Interviewer: The target is a DUF1311 domain-containing protein from Pseudomonas.

Target sequence: MKRIVGITLCLVAAYFVQAEHKLRVMNLGDDPPPSAGSIERGKQYVAAQDEVAKIKPEEAREFLKRLNETVEHGQTLALTGAMNNQQASEQALALKRLQDESDRYGALFTPYAKCRTAAIDAASSWQGMILKDARRYSENYAAYQVAARQCANAAD

Starting minibinder: SREEREVREYGEALQSISYYFRALAAENGSLSPEEEALARKLLPKAWKEYEEALERAIEAERRRRRQ

Modelled complex:
């Protein structure tokens, strides 16, 4: 079997070097001082831990139910072939409102972060539908399904 | 790609959290017991999620290469 040299090995090695560098910043005290903006973002991630802990699983489950129902409505509109521009815009707005609502749960490294990811992916999928971008639609719809399952598991 | 964006996002978030705790310790001489407990819970979780994002990105790159 011929050895694959060049690009594949270089890309894998580059990923490992980048990952090790970022990990060393956490574990090594010798790195350059972080920016004020980086420290403020870190404060916000930490603060989100306390705020998300106050969210009851029932609340996350109800959000996910509304998200899934909205996505299902959009699938029905698309499949009937009768969607007009107003229906498409109303659907996009409904998904945007759910995405905005998800911001209260969705900080990285919190239990319900995947609920926000699901909302983002659902909205992106619908934009692909409107723009007739089949790749954007299908990739984001698949990502939505995965994230929604992860959100459901976290809210269980 | 989507996976590369996730690695960048998780890595930058992990770094920001680490810098925040370092800044707190430097300013106050130490972390409070509550701050230290949170750091001991949050940093390992953030690290694990970053590693998982990296593994997804490596696997996605391998799929693109295999064709």
């Amino acid at each position: 079997m011929k050895r694959i040299v060049g690009i594949t090995l270089c890309l894998v090695a580059a990923y490992f070097v980048q990952a090790e560098h970022k990990l060393r910043v956490m574990n090594l005290g010798d790195d350059p001082p972080p920016s004020a903006g980086s420290i403020e973002r870190g404060k916000q991630y930490v603060a989100a831990q306390d705020e998300v802990a106050k969210i009851k699983p029932e609340e996350a489950r109800e959000f996910l139910k509304r998200l899934n129902e909205t996505v299902e409505h959009g699938q029905t509109l698309a499949l009937t072939g009768a969607m007009n521009n107003q229906q498409a815009s109303e659907q996009a707005l409904a998904l945007k409102r759910l995405q905005d609502e998800s911001d209260r749960y969705g900080a990285l490294f919190t239990p319900y972060a995947k609920c926000r990811t699901a909302a983002i992916d659902a909205a992106s999928s619908w934009q692909g539908m409107i723009l007739k971008d089949a790749r954007r639609y299908s990739e984001n719809y698949a990502a939505y399904q995965v994230a929604a399952r992860q959100c459901a598991n976290a809210a269980d | 790609s989507r996976e590369e964006r996730e690695v960048r996002e998780y890595g930058e978030a992990l770094q920001s959290i680490s810098y925040y705790f370092r800044a707190l310790a430097a300013e106050n001489g130490s972390l409070s017991p509550e701050e230290e407990a949170l750091a001991r819970k949050l940093l390992p979780k953030a690290w694990k999620e970053y590693e998982e994002a990296l593994e997804r990105a490596i696997e996605a790159e391998r799929r693109r290469r295999r064709q």

Designer: All structures and binding changes here are computed predictions, not laboratory measurements.

Interviewer: The first candidate has R2Q and L38A. Binder Arg2 forms a salt bridge with target Asp121, and binder Leu38 rests on target Val46. What happens?

Designer: Predicted binding hardly changes, so the start remains the working design. The binder shifts, with Gln2 grazing target Ala143 and Ala38 grazing Val46. Neither original contact seems essential.

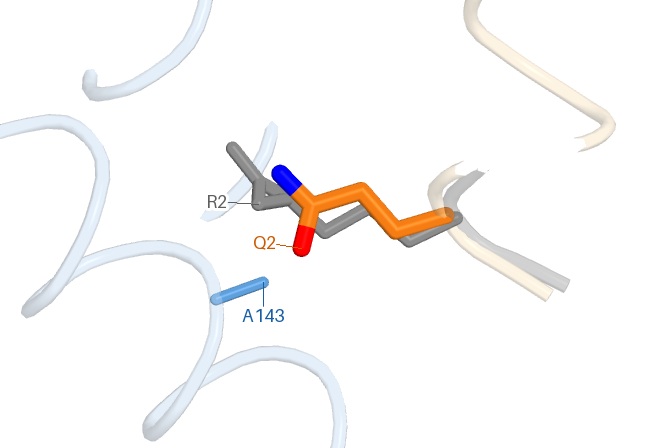
R2Q near target Ala143, with the old binder overlaid on the new pose, the old side chain gray, the new one orange and target residues blue. In every panel, a dashed line is a polar contact in that particular model; only those that persist from model to model count as bonds in the text.

Interviewer: What about E49D and R65Q? Binder Glu49 lies against target Phe109, while binder Arg65 has no steady contact.

Designer: The modelled interface deteriorates, and both are dropped. Asp49 still meets Phe109, but the pose moves and binder Tyr50 loses target Ala19. The shorter acid may fit less well, though either edit could be responsible.

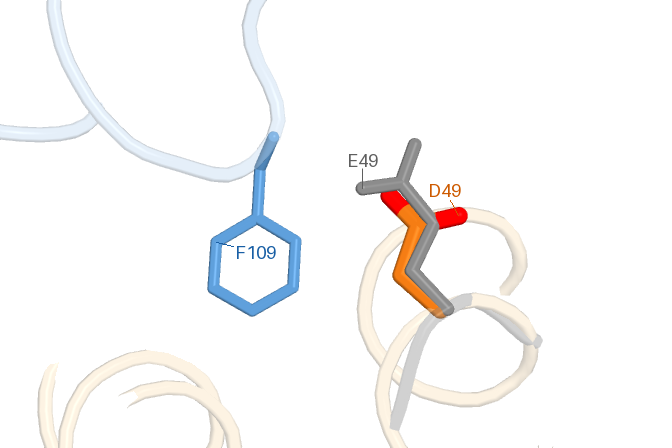
E49D beside target Phe109, with the old binder overlaid on the new pose.

Interviewer: Next come E4V and A13L. Binder Glu4 has no stable partner, and binder Ala13 sits against target Tyr45 and Phe109.

Designer: This candidate is predicted to bind worse and is set aside. Val4 stays free, while Leu13 keeps Tyr45 but trades Phe109 for target Leu108. Leucine may be too bulky here.

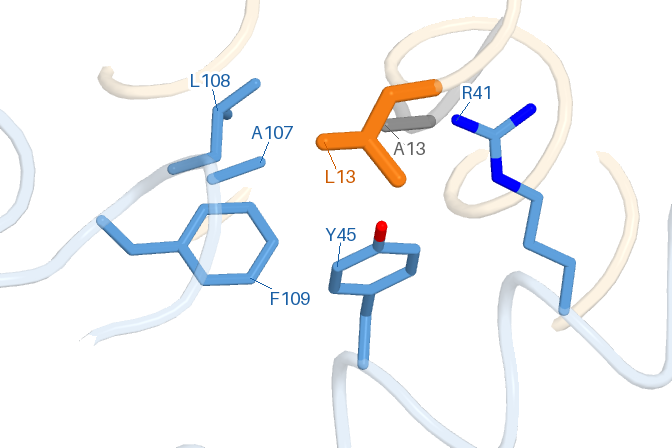
A13L among target Tyr45, Leu108 and Phe109.

Interviewer: And K45E with Y50F? Binder Lys45 packs against target Phe109 and hydrogen-bonds to its backbone. Binder Tyr50 touches target Ala19, Lys22 and Leu23.

Designer: Modelled binding stays level, so neither is kept. Phe50 retains those partners, while Glu45 lets go. New contacts elsewhere, including binder Arg2 with target Asn140, may compensate.

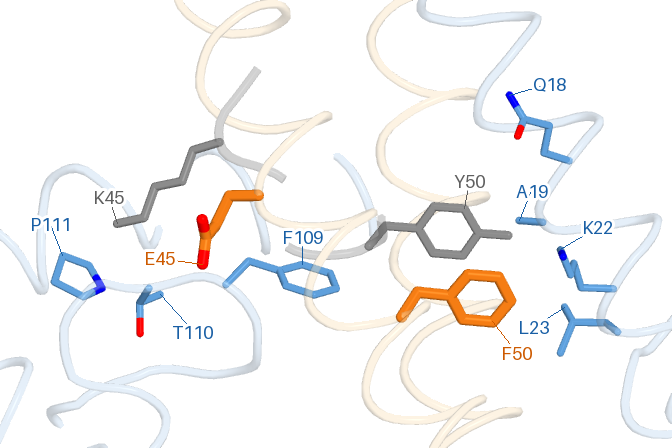
Y50F and K45E with target Ala19, Lys22, Leu23 and Phe109.

Interviewer: What does L38F do to the leucine resting on target Val46?

Designer: It is predicted to strengthen binding, and joins the working design. Phe38 covers both Val46 and target Gln49, although binder Leu42 loses Val46. Since alanine was tolerated, the gain probably comes from the ring's extra reach.

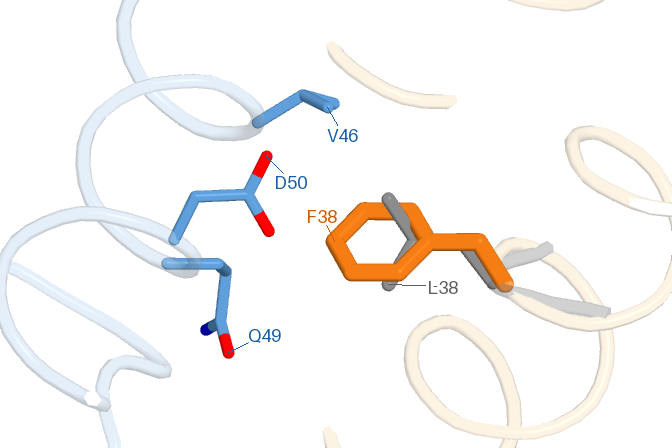
L38F by target Val46, Gln49 and Asp50, with the old binder overlaid on the new pose.

Interviewer: Now S18L and F21Q. Binder Ser18 has no steady contact, and binder Phe21 leans on target Val46.

Designer: The pair is predicted to bind far worse and is discarded. No reliable pose emerges. Replacing a hydrophobic ring beside Val46 with a polar amide is a plausible cause, but the edits aren't separated.

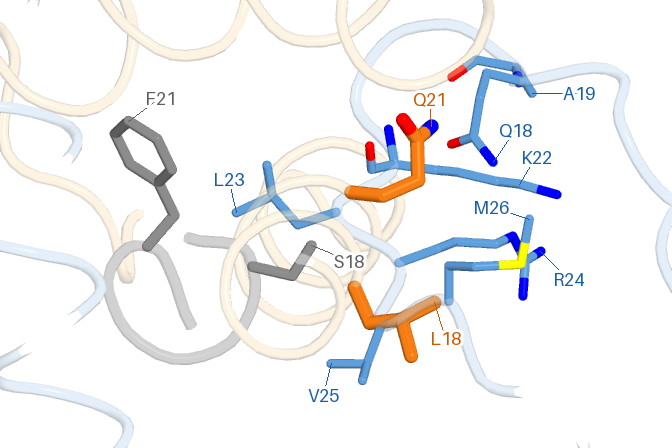
S18L and F21Q overlaid on the earlier pose, with target Gln18, Ala19 and Lys22 through Met26.

Interviewer: What about E49N alone, at the binder glutamate against target Phe109?

Designer: Predicted binding weakens sharply, so Glu49 stays. The binder has no dependable placement. Asparagine is shorter and uncharged, and with aspartate also in a weaker candidate, length may matter.

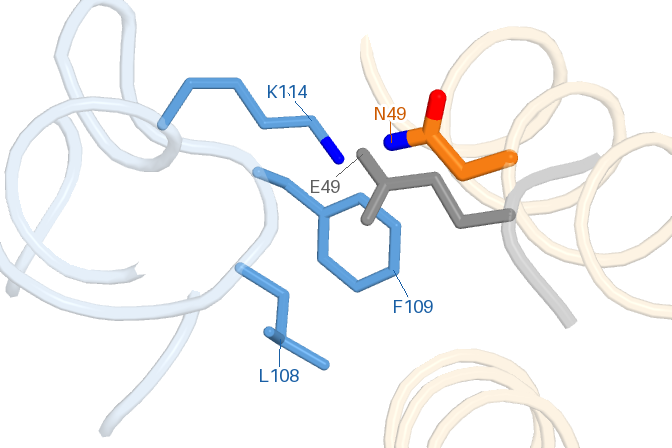
E49N with target Leu108, Phe109 and Lys114.

Interviewer: Then A13G and S18M, changing the binder alanine against target Tyr45 and Phe109, and the unengaged serine.

Designer: The modelled interface improves, and both enter the working design. Gly13 only brushes those rings, Met18 reaches target Met26, and binder Leu42 regains target Val46. Extra room at 13 or hydrophobic contact at 18 could explain it.

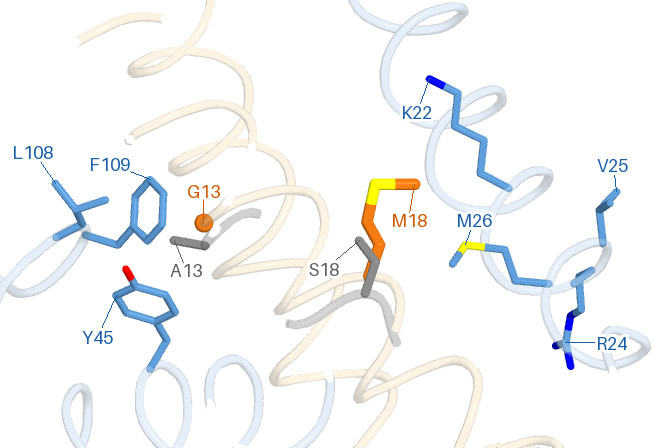
A13G and S18M with target Met26, Tyr45 and Phe109.

Interviewer: How about I17V and Y19D? Binder Ile17 contacts target Tyr45 and Phe109, and binder Tyr19 lies on target Pro34.

Designer: This candidate is predicted to bind better and becomes the working design. Both positions keep their partners, and Asp19 adds a hydrogen bond to target Ser38. The pose shifts, with binder Ser16 gaining Tyr45 and the Ser38 backbone, and binder Met18 meeting target Ala19. Smaller side chains may let the helix settle more snugly.

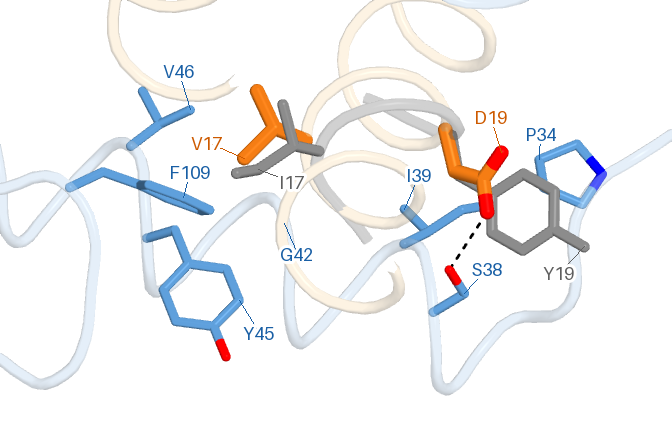
Y19D and I17V with target Pro34, Ser38, Tyr45 and Phe109.

Interviewer: Next is W47L, where the binder tryptophan touches target Ala19.

Designer: The prediction is essentially unchanged, and the edit isn't adopted. Leu47 touches target Gln18, Ala19 and Lys22, so the large ring appears dispensable.

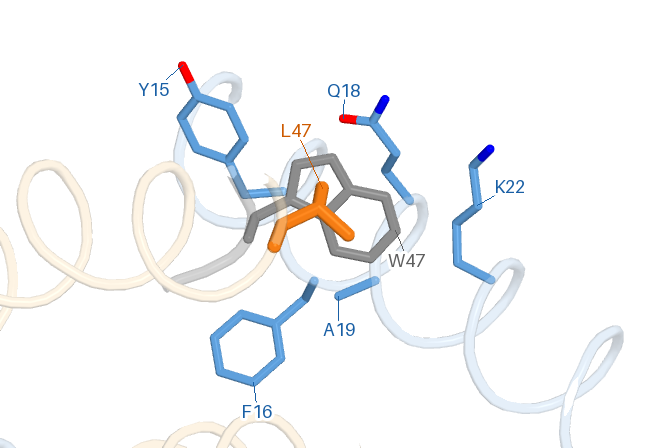
W47L beside target Gln18, Ala19 and Lys22.

Interviewer: And Y10Q? Binder Tyr10 packs against target Leu108 and Phe109 and hydrogen-bonds to target Lys114.

Designer: That is predicted to weaken binding, so the tyrosine remains. Gln10 merely skims Leu108 and Phe109 and lacks the hydrogen bond. This hydrophobic loop patch probably suits a broad ring better than an amide.

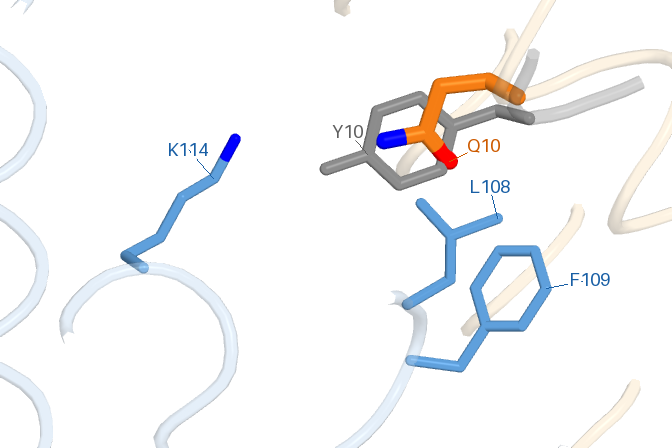
Y10Q with target Leu108, Phe109 and Lys114.

Interviewer: R22F and A25S change binder residues with no steady target contact. What follows?

Designer: Modelled binding is about the same, and the working design stands. The pose shifts and binder Met18 leaves target Ala19, but neither new side chain finds a partner, which likely explains the indifference.

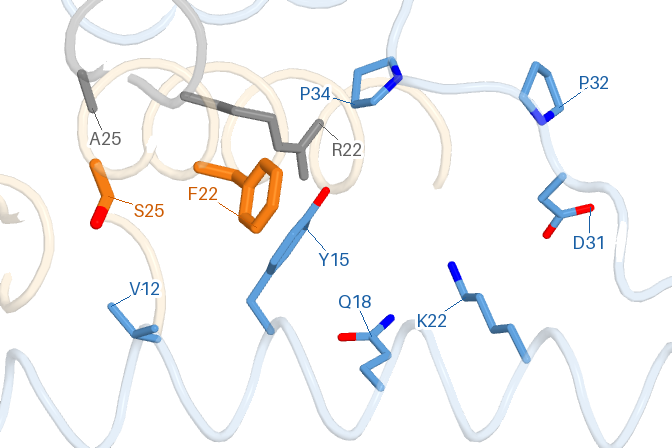
R22F and A25S with target residues including Lys22, Asp31 and Pro34.

Interviewer: Now S16N comes with E49N. Binder Ser16 hydrogen-bonds to target Ser38, including its backbone, and to Arg41, and packs against target Arg41 and Tyr45. Binder Glu49 still meets target Phe109.

Designer: The modelled interface deteriorates greatly, and both are rejected. In a shifted pose, Asn16 keeps its packing and a bond to Ser38 but loses the backbone and Arg41 bonds. Asn49 just grazes target Leu108 and Phe109. E49N alone was already very damaging, so the share of S16N is unclear.

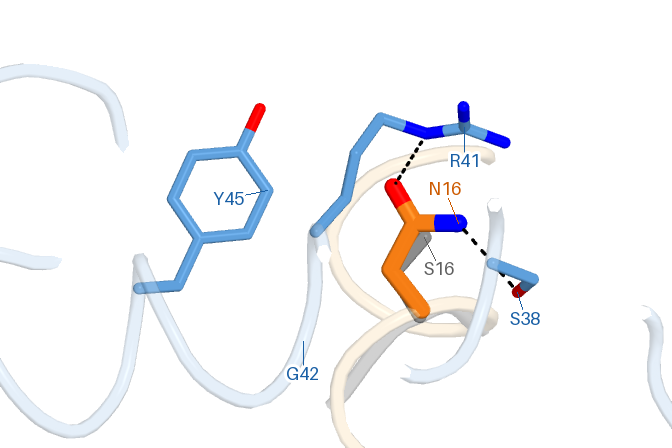
S16N by target Ser38, Arg41 and Tyr45, with the old binder overlaid on the new pose.

Interviewer: What of M18L and L43I? Binder Met18 touches target Ala19, and binder Leu43 has no steady partner.

Designer: Predicted binding holds steady, so neither is retained. Leu18 contacts target Phe16 and Ala19, and Ile43 contacts target Tyr15 and Phe16, apparently to little effect. Leucine's acceptability at 18 points to F21Q as the earlier problem, though the surrounding design differs.

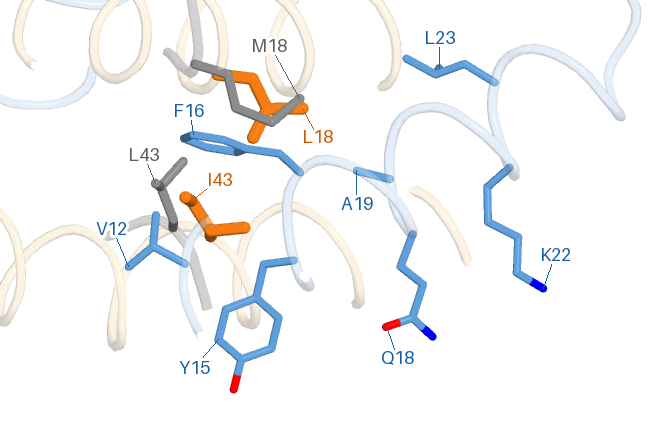
M18L and L43I with target Tyr15, Phe16 and Ala19.

Interviewer: E4R and R22E reverse charges at binder positions without stable contacts. What is the effect?

Designer: The modelled interface is no better or worse, and the edits are left out. Both new residues stay unengaged, so their charge probably matters little.

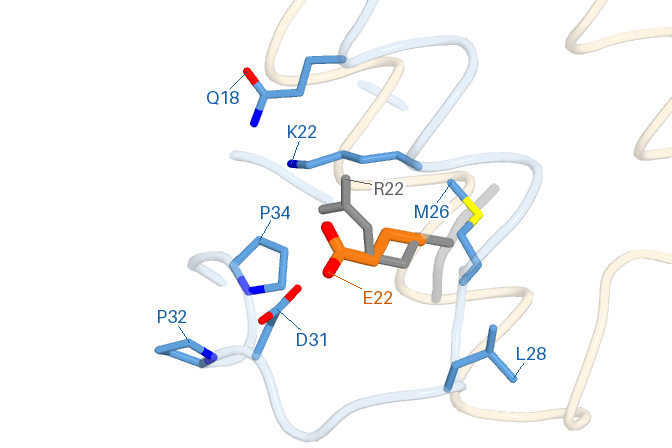
R22E with target residues including Lys22, Leu28 and Asp31.

Interviewer: And Y20Q? Binder Tyr20 lies across target Gly42, Lys43 and Val46.

Designer: It is predicted to bind far worse, so Tyr20 stays. No trustworthy pose remains. Glycine leaves a hollow on the target helix that a flat ring can cover, and glutamine probably cannot replace that packing.

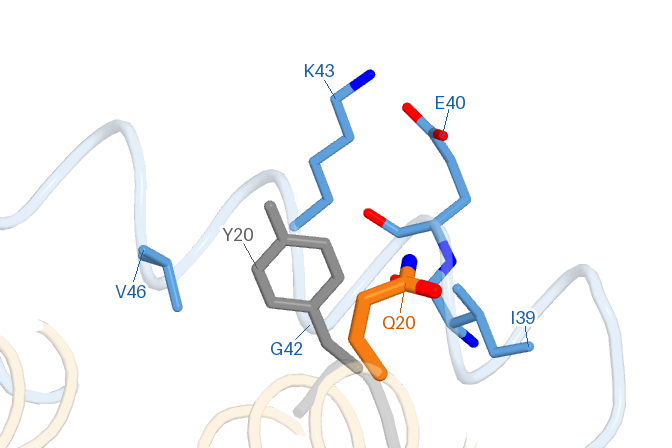
Y20Q overlaid on the earlier pose, with target Gly42, Lys43 and Val46.

Interviewer: What about R2Y and W47R? Binder Arg2 pairs with target Asp121 and touches target Ala143, while binder Trp47 rests on target Ala19.

Designer: Together they are predicted to strengthen binding, and both are kept. Tyr2 packs against target Ala143, Val146, Ala147 and Gln150, and hydrogen-bonds to target Lys114 and Gln150. Arg47 only brushes target Arg24. As the pose shifts, binder Arg5 takes over the Asp121 salt bridge and binder Glu6 engages Lys114 and Gln150, while binder Tyr10 loses its Lys114 bond. The new network around Tyr2 is the likelier cause, though neither edit is isolated.

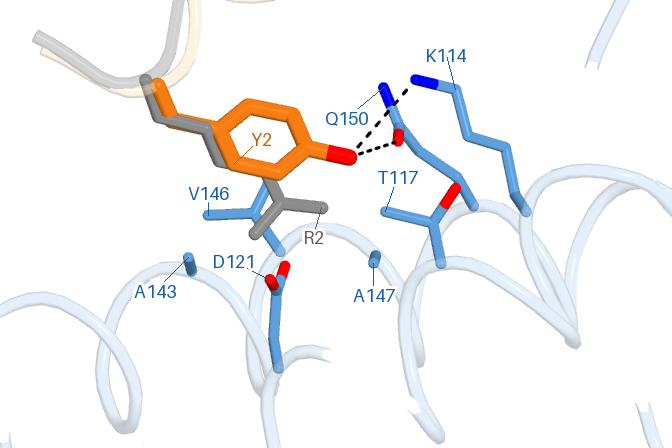
R2Y among target Lys114, Ala143, Val146, Ala147 and Gln150, with the old binder overlaid on the new pose.

Interviewer: Which design is best overall?

Designer: This last one, carrying R2Y, A13G, I17V, S18M, Y19D, L38F and W47R. It is predicted to bind far better than the start, with a confidently modelled interface.

Final sequence: SYEEREVREYGEGLQSVMDYFRALAAENGSLSPEEEAFARKLLPKARKEYEEALERAIEAERRRRRQ

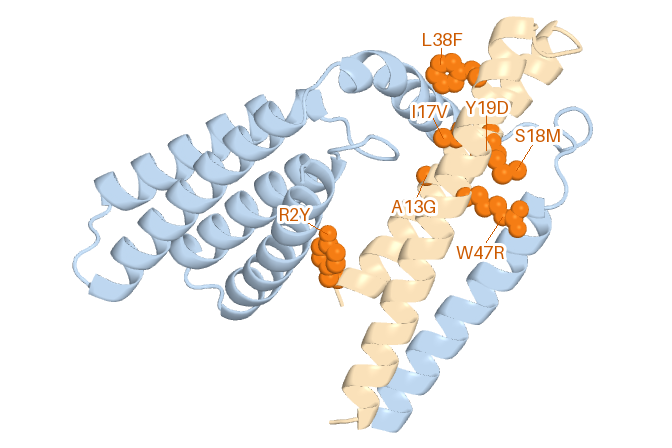
The final complex, with the target pale blue, the binder pale orange and side chains that differ from the start as orange spheres.

Interviewer: So what does this target want from a binder?

Designer: The predictions favor aromatic rings on its hydrophobic patches. The clearest cases are binder Tyr20 over target Gly42 and Val46, binder Tyr10 on target Leu108 and Phe109, and binder Phe38 on target Val46 and Gln49. Binder Phe21 and Tyr2 fit the pattern, with evidence only from paired edits. Binder Glu49 beside target Phe109 is also worth preserving.

More tentatively, the predictions favor compact side chains at binder positions 13 and 17, and hydrogen bonds from binder Ser16 and Asp19 to target Ser38. Binder Arg5 and Glu6 supply complementary charges for target Asp121 and Lys114, while binder positions 4, 22 and 25 seem tolerant. The changes to avoid are glutamine in place of the rings at 10, 20 and probably 21, a shorter side chain at 49, and probably bulk at 13.